A binder for this site on the FeoA-like domain of a Bacillaceae ferrous iron transporter protein had a mixed surface to cover. Aromatic and aliphatic side chains, spread over helices, strands and loops, lay next to lysines, an arginine and backbone groups able to form hydrogen bonds. The chemical problem was to bury the greasy parts without stranding the polar ones.

Target sequence: MDLHAVQLGEKVKVKDLQQVDALLMKRLNAFGVKEGCQVCMIQKGWFSGACIMECQGQKIGLRKKDLMNIKVEQL

Starting nanobody: QVQLQESGGGLVQAGDSLRLSCAASGRTFSINIYGWFRQAPGKEREFVAGIRVSDGSTHYADFVKGRFTISRDNVKNTVYLQMNSLKPEDTAVYYCAAGRETKVDGYYYYELYWGQGTQVTVSS

Predicted starting complex, target first:
Amino acid sequence: MDLHAVQLGEKVKVKDLQQVDALLMKRLNAFGVKEGCQVCMIQKGWFSGACIMECQGQKIGLRKKDLMNIKVEQL
Amino acid sequence: QVQLQESGGGLVQAGDSLRLSCAASGRTFSINIYGWFRQAPGKEREFVAGIRVSDGSTHYADFVKGRFTISRDNVKNTVYLQMNSLKPEDTAVYYCAAGRETKVDGYYYYELYWGQGTQVTVSS
């Protein structure tokens, strides 16, 4: 299951980042997002198409295609 | 801390118009984006329209097709959604949203505030 498919407000755990490219991996590391982290989908399609996720109290914007490459599992 | 209060929802017939209002109060100085979202029963909340504080630029979801107009009164800190040519598929709870979008080192961070919603029901 990818992160874009998660219902708004649902908390999930990051399972697999193998499909994440180097640029996105650098971005995720800067935010402290890695395998085992709990994340929550806040909004799909914020202004100008950005998707907003929350991890550890921070809300960050990602592209839809970025979310599709982040594999997650239900808690 | 920002509070948002929606008003103007109601029951109308297809083809009618309705104007939603959203009064923002509290620490609104740092808010740089306002918008409207909607959630129909059994669906996820979806973007309707947004407006940037800095330049008044607007963005609309494709389903709007020119029927809705977002606007803002900077002095009153009030955001409006003018909805024309309403259809039964526009039936939803409409939420006002306010955001602080901060760009740090090329990345966007968000603080988001939501109203409690106002019901719009469009009968055929």
């Amino acid at each position: 299951m990818d992160l874009h498919a998660v219902q708004l407000g649902e908390k999930v755990k990051v399972k697999d980042l193998q499909q994440v490219d180097a640029l996105l991996m650098k971005r995720l590391n800067a935010f402290g997002v890695k395998e085992g982290c709990q994340v929550c989908m806040i909004q799909k399609g914020w202004f100008s198409g950005a998707c907003i996720m929350e991890c550890q109290g921070q809300k960050i914007g990602l592209r839809k295609k970025d979310l599709m490459n982040i594999k997650v599992e239900q808690l | 801390q920002v509070q948002l209060q929606e008003s103007g929802g109601g029951l109308v017939q297809a083809g009618d118009s309705l104007r939603l209002s959203c009064a923002a109060s509290g620490r609104t100085f740092s808010i740089n984006i306002y918008g409207w979202f909607r959630q129909a029963p059994g669906k996820e909340r979806e973007f309707v329209a947004g407006i940037r504080v800095s330049d008044g630029s607007t963005h609309y979801a494709d389903f709007v097709k020119g029927r809705f107009t977002i606007s803002r009164d900077n002095v009153k800190n009030t955001v409006y959604l003018q909805m024309n040519s309403l259809k039964p598929e526009d039936t939803a709870v409409y939420y006002c949203a306010a955001g602080r979008e901060t760009k740090v080192d090329g990345y966007y961070y968000y603080e988001l505030y939501w109203g409690q919603g106002t019901q719009v029901t469009v009968s055929s």

All structures and binding outcomes here came from computed models of the complex, and none was measured. Numbering runs sequentially along each chain and follows no antibody scheme.

At the start, the binder's CDR3 lay across the target's Arg27, Phe31, Trp46, Ile52 and Lys59 to Gly61. The binder's framework also took part, with Glu44 forming a salt bridge to target Lys44 and Arg45 hydrogen bonding to target Ile42 and Gln43. Each variant was made from the best design so far, and all mutations were in the binder.

The first variant changed leucine 112 to glycine and was predicted to bind far worse than the starting design. Leu112, in CDR3, had rested against the target's Trp46, Ile52 and Lys59, and without it no reliable complex emerged. Glycine probably left that hydrophobic patch uncovered while making the loop more flexible.

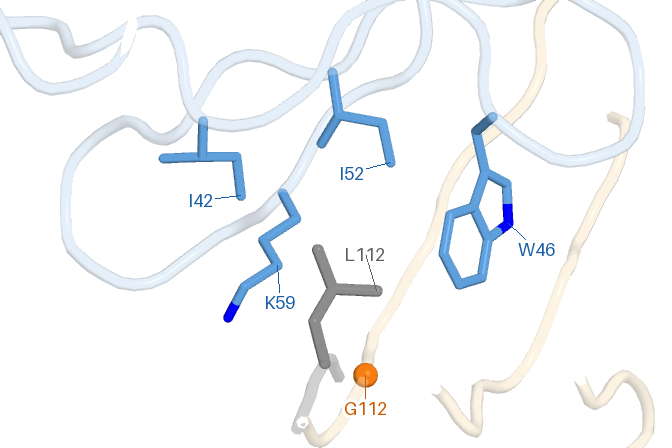
Leucine 112 to glycine near target Ile42, Trp46, Ile52 and Lys59, with the old side chain gray, the new one orange and target residues blue. Only one of the repeated predictions is pictured each time, with dashes for its possible hydrogen bonds; the text follows the consensus of the predictions, so the two can differ.

The next variant combined tyrosine 34 to histidine in CDR1 with tyrosine 108 to aspartate and tyrosine 110 to glutamine in CDR3, and it was dropped for weaker predicted binding. Tyr108 and Tyr110 had made backbone hydrogen bonds with target Gly61 and Lys59, respectively, and Tyr110 had also lain against Trp46, Ile52 and Lys59 to Gly61. The binder now shifted, with Asp108 bonding to target Gln43 and Ser48, Gln110 bonding to Gln43, and Asp105 forming a salt bridge to Arg27. Position 34 still only grazed target Phe47. The new polar contacts apparently did not repay the loss of the original arrangement.

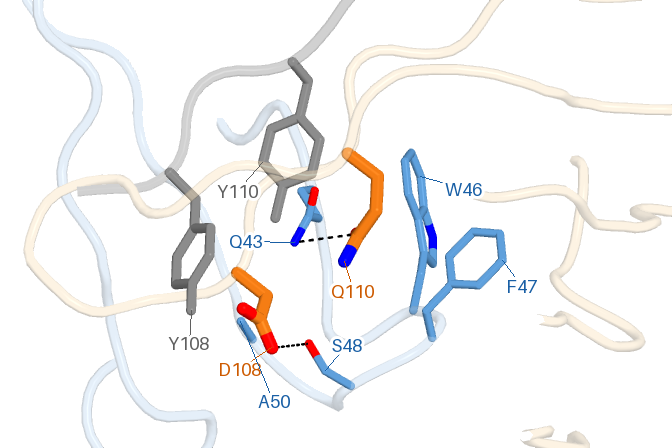
Tyrosine 110 to glutamine and tyrosine 108 to aspartate, with the old binder laid onto the new pose, near target Gln43, Trp46, Phe47, Ser48 and Ala50.

On its own, tyrosine 110 to histidine seemed to hurt modelled binding badly. The broad contact of Tyr110 gave way to a complex that could not be placed with confidence. Histidine is aromatic too, but its smaller, more polar ring was presumably a poor match for the target's Trp46, Ile52 and Ile60.

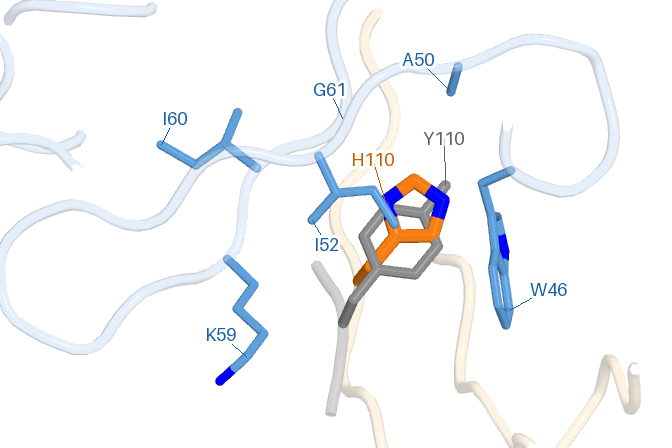
Tyrosine 110 to histidine beside target Trp46, Ala50, Ile52, Lys59, Ile60 and Gly61.

After tyrosine 108 to phenylalanine, predicted binding remained comparable, and the tyrosine was kept. Both residues made the same backbone hydrogen bond with target Gly61. With the contact running through the main chain, the hydroxyl appeared dispensable.

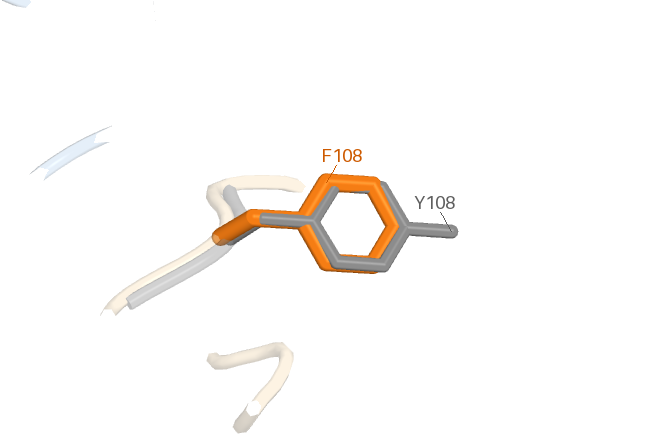
Tyrosine 108 to phenylalanine, with no target residue close enough to be drawn.

Introducing tyrosine 34 to serine, isoleucine 51 to asparagine and tyrosine 110 to leucine together greatly loosened the modelled grip. No dependable binding mode remained. Tyr34 and the CDR2 residue Ile51 had only brushed target Phe47, so the loss of the well-buried Tyr110 ring was the obvious suspect, although the other mutations could have disturbed the binder's own structure.

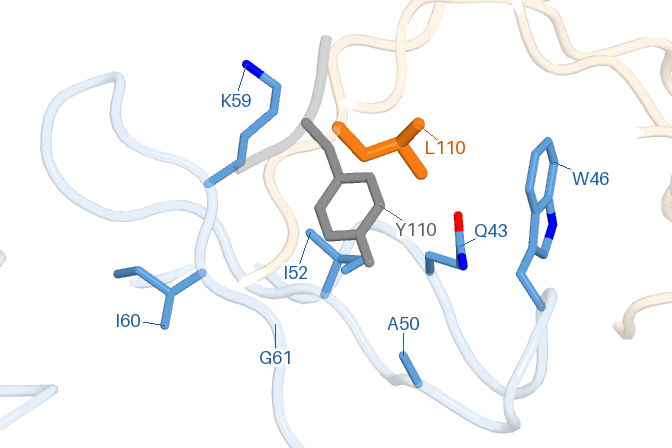
Tyrosine 110 to leucine among target Gln43, Trp46, Ala50, Ile52, Lys59, Ile60 and Gly61.

Tyrosine 107 to glutamate, tyrosine 109 to serine and leucine 112 to tyrosine, all in CDR3, yielded a much looser binder in the prediction. Tyr107 had touched target Arg27 and Phe31, and Tyr109 had touched Phe31 and Ile60. The variant had no credible pose. Polar replacements may have left Phe31 poorly covered, or the larger residue at 112 may have crowded Trp46, but these effects could not be separated.

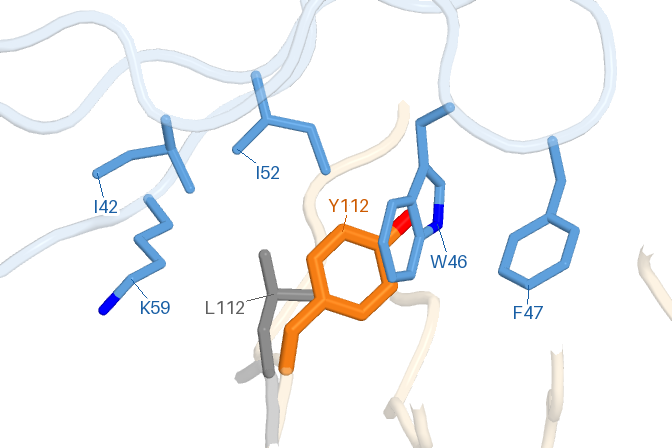
Leucine 112 to tyrosine, with the variant laid onto the earlier design's pose, near target Ile42, Trp46, Phe47, Ile52 and Lys59.

A variant with isoleucine 33 to leucine, tyrosine 34 to isoleucine and tyrosine 109 to threonine was predicted to bind better and became the best design so far. In CDR1, Ile33 had contacted only target Phe47, whereas Leu33 also reached Trp46, and Ile34 stayed at the fringe. Thr109 kept the contact with target Phe31 but gave up Ile60. Fuller coverage of Trp46 might have helped, though no single mutation could be credited.

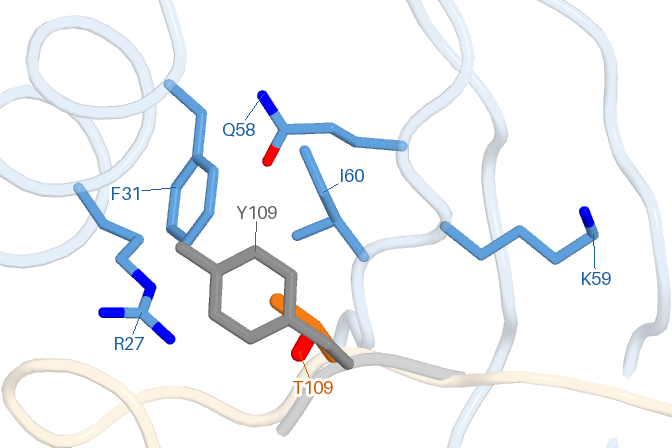
Tyrosine 109 to threonine near target Arg27, Phe31, Gln58, Lys59 and Ile60.

Tyrosine 107 to leucine was a keeper, with stronger predicted binding. By this stage Tyr107 leaned only on target Arg27. Leucine held that contact and added Leu28, Phe31 and Ile60. A compact, branched side chain seemed to settle between the target's helix and strand more readily than a long, flat phenol.

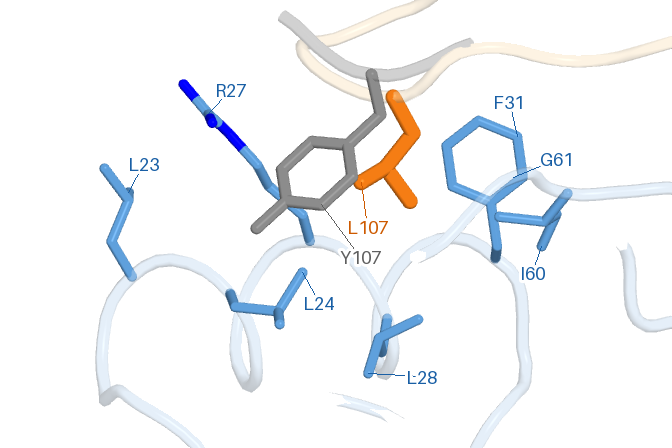
Tyrosine 107 to leucine among target Leu23, Leu24, Arg27, Leu28, Phe31, Ile60 and Gly61.

Leucine 112 to isoleucine seemed to help binding in the model and was carried forward. Its partners on the target were still Trp46, Ile52 and Lys59. Elsewhere, binder Phe37 gained a contact with target Phe47, while binder Ala97 lost one with Trp46. The contacts gave no clear explanation, but moving the branch point may have refined the fit while preserving the bulk that glycine had lacked.

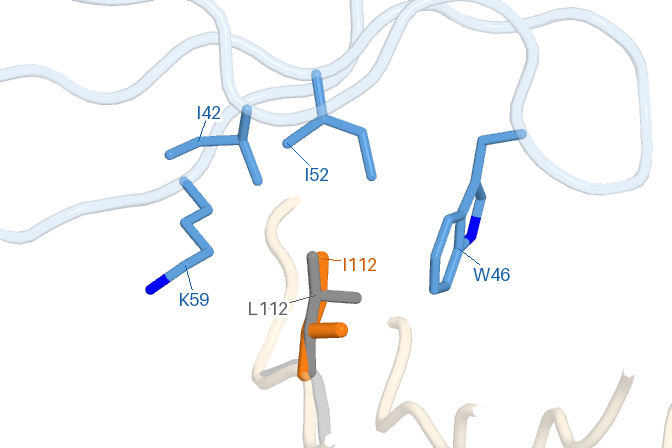
Leucine 112 to isoleucine beside target Ile42, Trp46, Ile52 and Lys59.

With glycine 99 to asparagine, computed binding deteriorated sharply. Gly99, in CDR3, had made only glancing contact with target Trp46, yet the variant could not be confidently docked. There may have been no room for a side chain, or the loop may have needed a backbone shape that glycine adopts most easily.

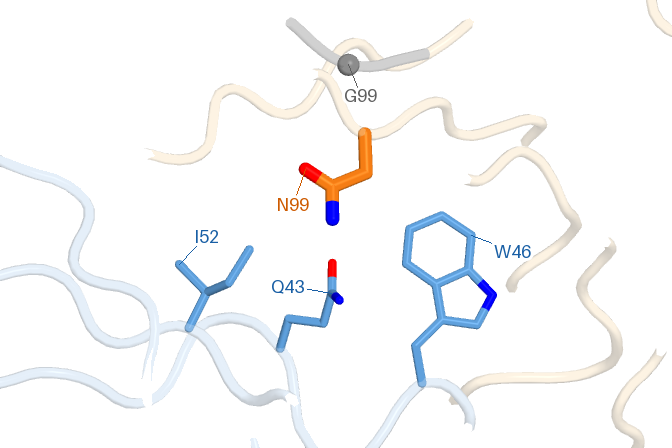
Glycine 99 to asparagine near target Gln43, Trp46 and Ile52.

Putting tyrosine 110 to phenylalanine into the best design so far loosened its predicted grip. Phe110 touched the same target residues and kept the backbone hydrogen bond with Lys59, so the contacts did not explain the loss. Along with the histidine result, it suggested that both the six-membered ring and its hydroxyl contributed.

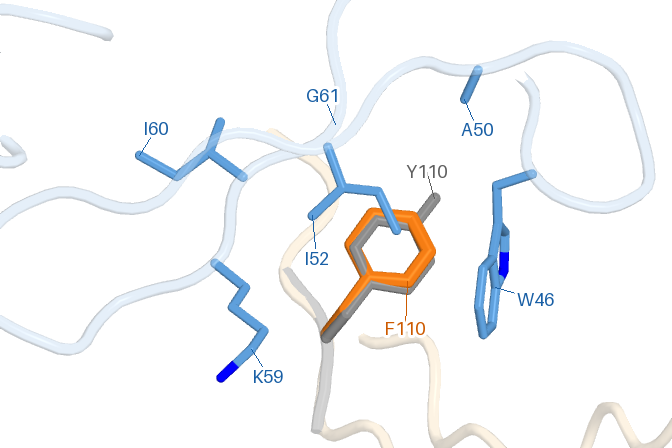
Tyrosine 110 to phenylalanine beside target Trp46, Ala50, Ile52, Lys59, Ile60 and Gly61.

Tyrosine 108 to glycine yielded a far weaker binder in the model. Glycine could in principle have made the same backbone bond to target Gly61, but no trustworthy complex formed. Since phenylalanine had been tolerated, the ring may have supported the loop, or glycine may have made this stretch too flexible.

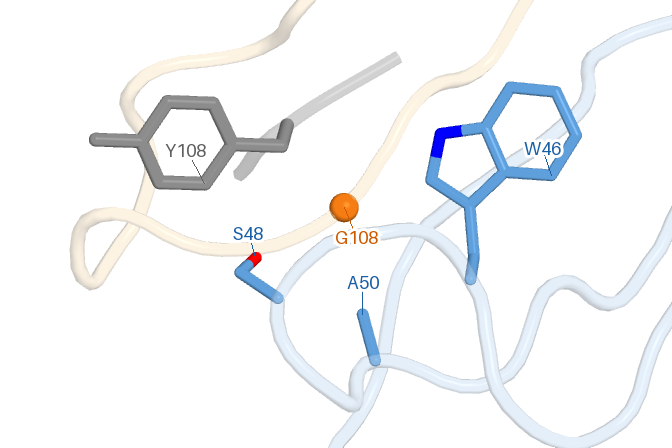
Tyrosine 108 to glycine, with the variant laid onto the earlier design's pose, near target Trp46, Ser48 and Ala50.

The combination of isoleucine 34 to serine, aspartate 105 to glycine and threonine 109 to tyrosine was predicted to bind far worse. Tyr109 regained target Ile60, but Ser34 had no stable contact, and Gly105 in CDR3 skimmed only Arg27, where aspartate had also skimmed Phe31. Among other shifts, binder Arg45 lost its hydrogen bond to target Ile42, and binder Val104 moved from Phe31 to Arg27. The recovered contact apparently could not offset this wider disturbance.

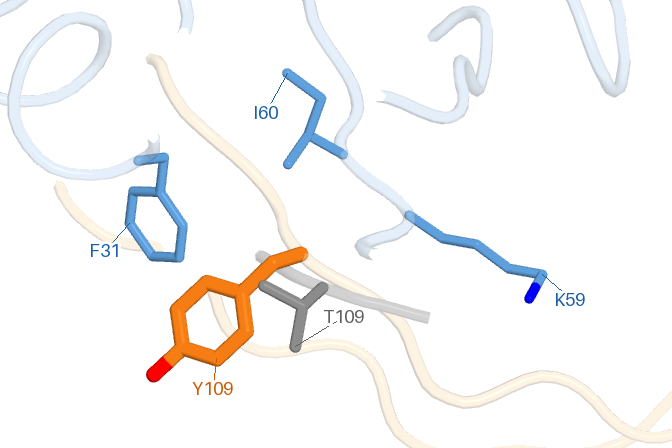
Threonine 109 to tyrosine near target Phe31, Lys59 and Ile60.

A variant with isoleucine 51 to arginine, glycine 106 to glutamate and tyrosine 110 to phenylalanine was dropped because modelled binding fell. Position 51 remained marginal to target Phe47. In CDR3, Glu106 made fuller contact with target Arg27 than glycine had, though without a salt bridge. Phe110 kept the tyrosine's contacts, but it had already been unfavorable alone and could have accounted for the decline.

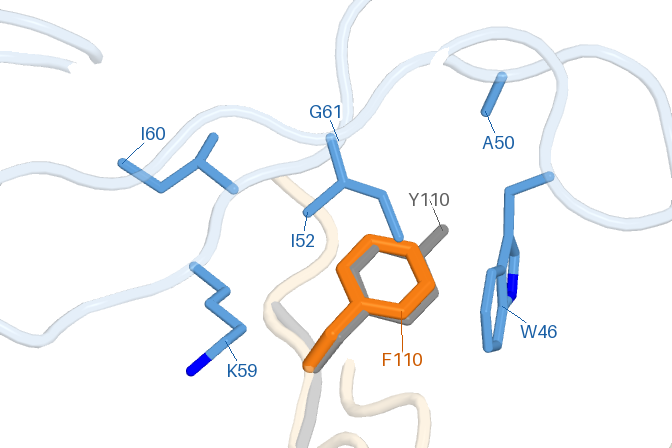
Tyrosine 110 to phenylalanine with target Trp46, Ala50, Ile52, Lys59, Ile60 and Gly61.

Valine 104 to isoleucine, tyrosine 108 to tryptophan and tyrosine 110 to proline together seemed to hurt predicted binding severely. Ile104 lost the valine's contact with target Phe31. Trp108 lay against target Ala50 and Gly61 without the earlier backbone bond, and Pro110 touched only Ile52. Proline has no amide hydrogen to donate and restricts the main chain, which could explain why the pairing with target Lys59 also vanished.

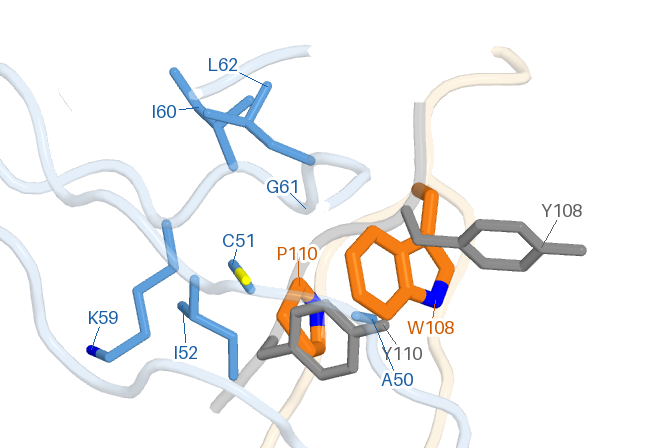
Tyrosine 110 to proline and tyrosine 108 to tryptophan near target Ala50, Cys51, Ile52, Lys59, Ile60, Gly61 and Leu62.

After leucine 33 to glutamate, tyrosine 110 to serine and isoleucine 112 to proline, computed binding deteriorated greatly. All the replaced side chains had lain against target Trp46, and the variant had no convincing pose. A charge, a small polar group and a backbone constraint probably dismantled that hydrophobic cluster between them.

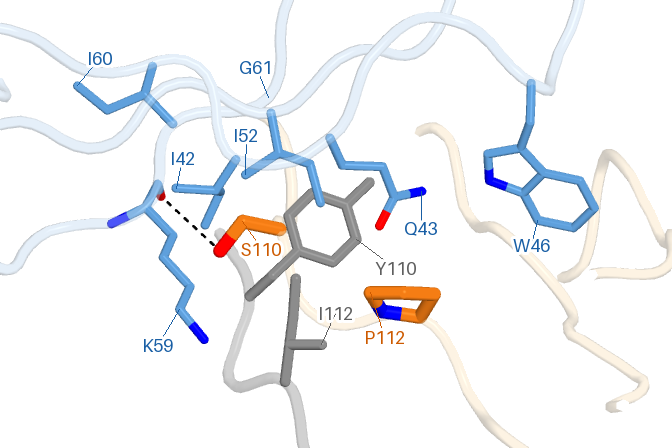
Tyrosine 110 to serine and isoleucine 112 to proline near target Ile42, Gln43, Trp46, Ile52, Lys59, Ile60 and Gly61.

The best design overall carried isoleucine 33 to leucine, tyrosine 34 to isoleucine, tyrosine 107 to leucine, tyrosine 109 to threonine and leucine 112 to isoleucine. It was predicted to bind far better than the start, with a confidently modelled interface.

Final sequence: QVQLQESGGGLVQAGDSLRLSCAASGRTFSINLIGWFRQAPGKEREFVAGIRVSDGSTHYADFVKGRFTISRDNVKNTVYLQMNSLKPEDTAVYYCAAGRETKVDGLYTYEIYWGQGTQVTVSS

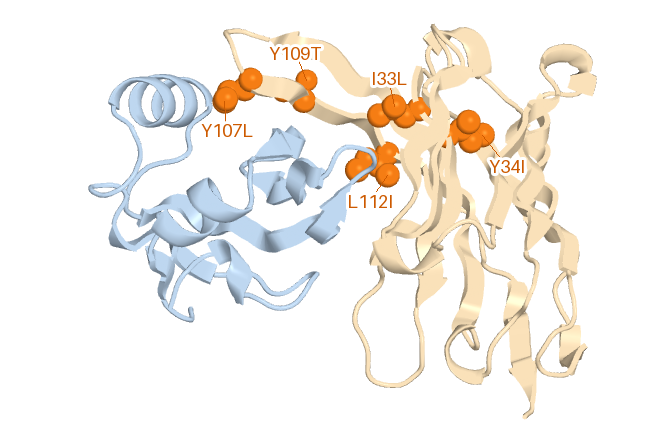
The whole final complex, with the target pale blue, the binder pale orange and side chains that differ from the start as orange spheres.

For this target, the predictions favored close hydrophobic packing around Trp46 and Ile52 and beside Phe31, together with backbone pairing to Lys59 and Gly61. On the binder, that meant tyrosine at 110, isoleucine at 112, leucine at 107, tyrosine or phenylalanine at 108, and glycine at 99. Leu33, Ile34 and Thr109 were supported only as a set. The framework's Phe37, Glu44, Arg45, Phe47 and Trp114 also contacted the target but were never varied. The predictions argued against replacing Tyr110, even conservatively, against glycine at 108 or 112, and against asparagine at 99. Combinations that put small polar residues, charges or proline into the hydrophobic core of the interface also fared poorly.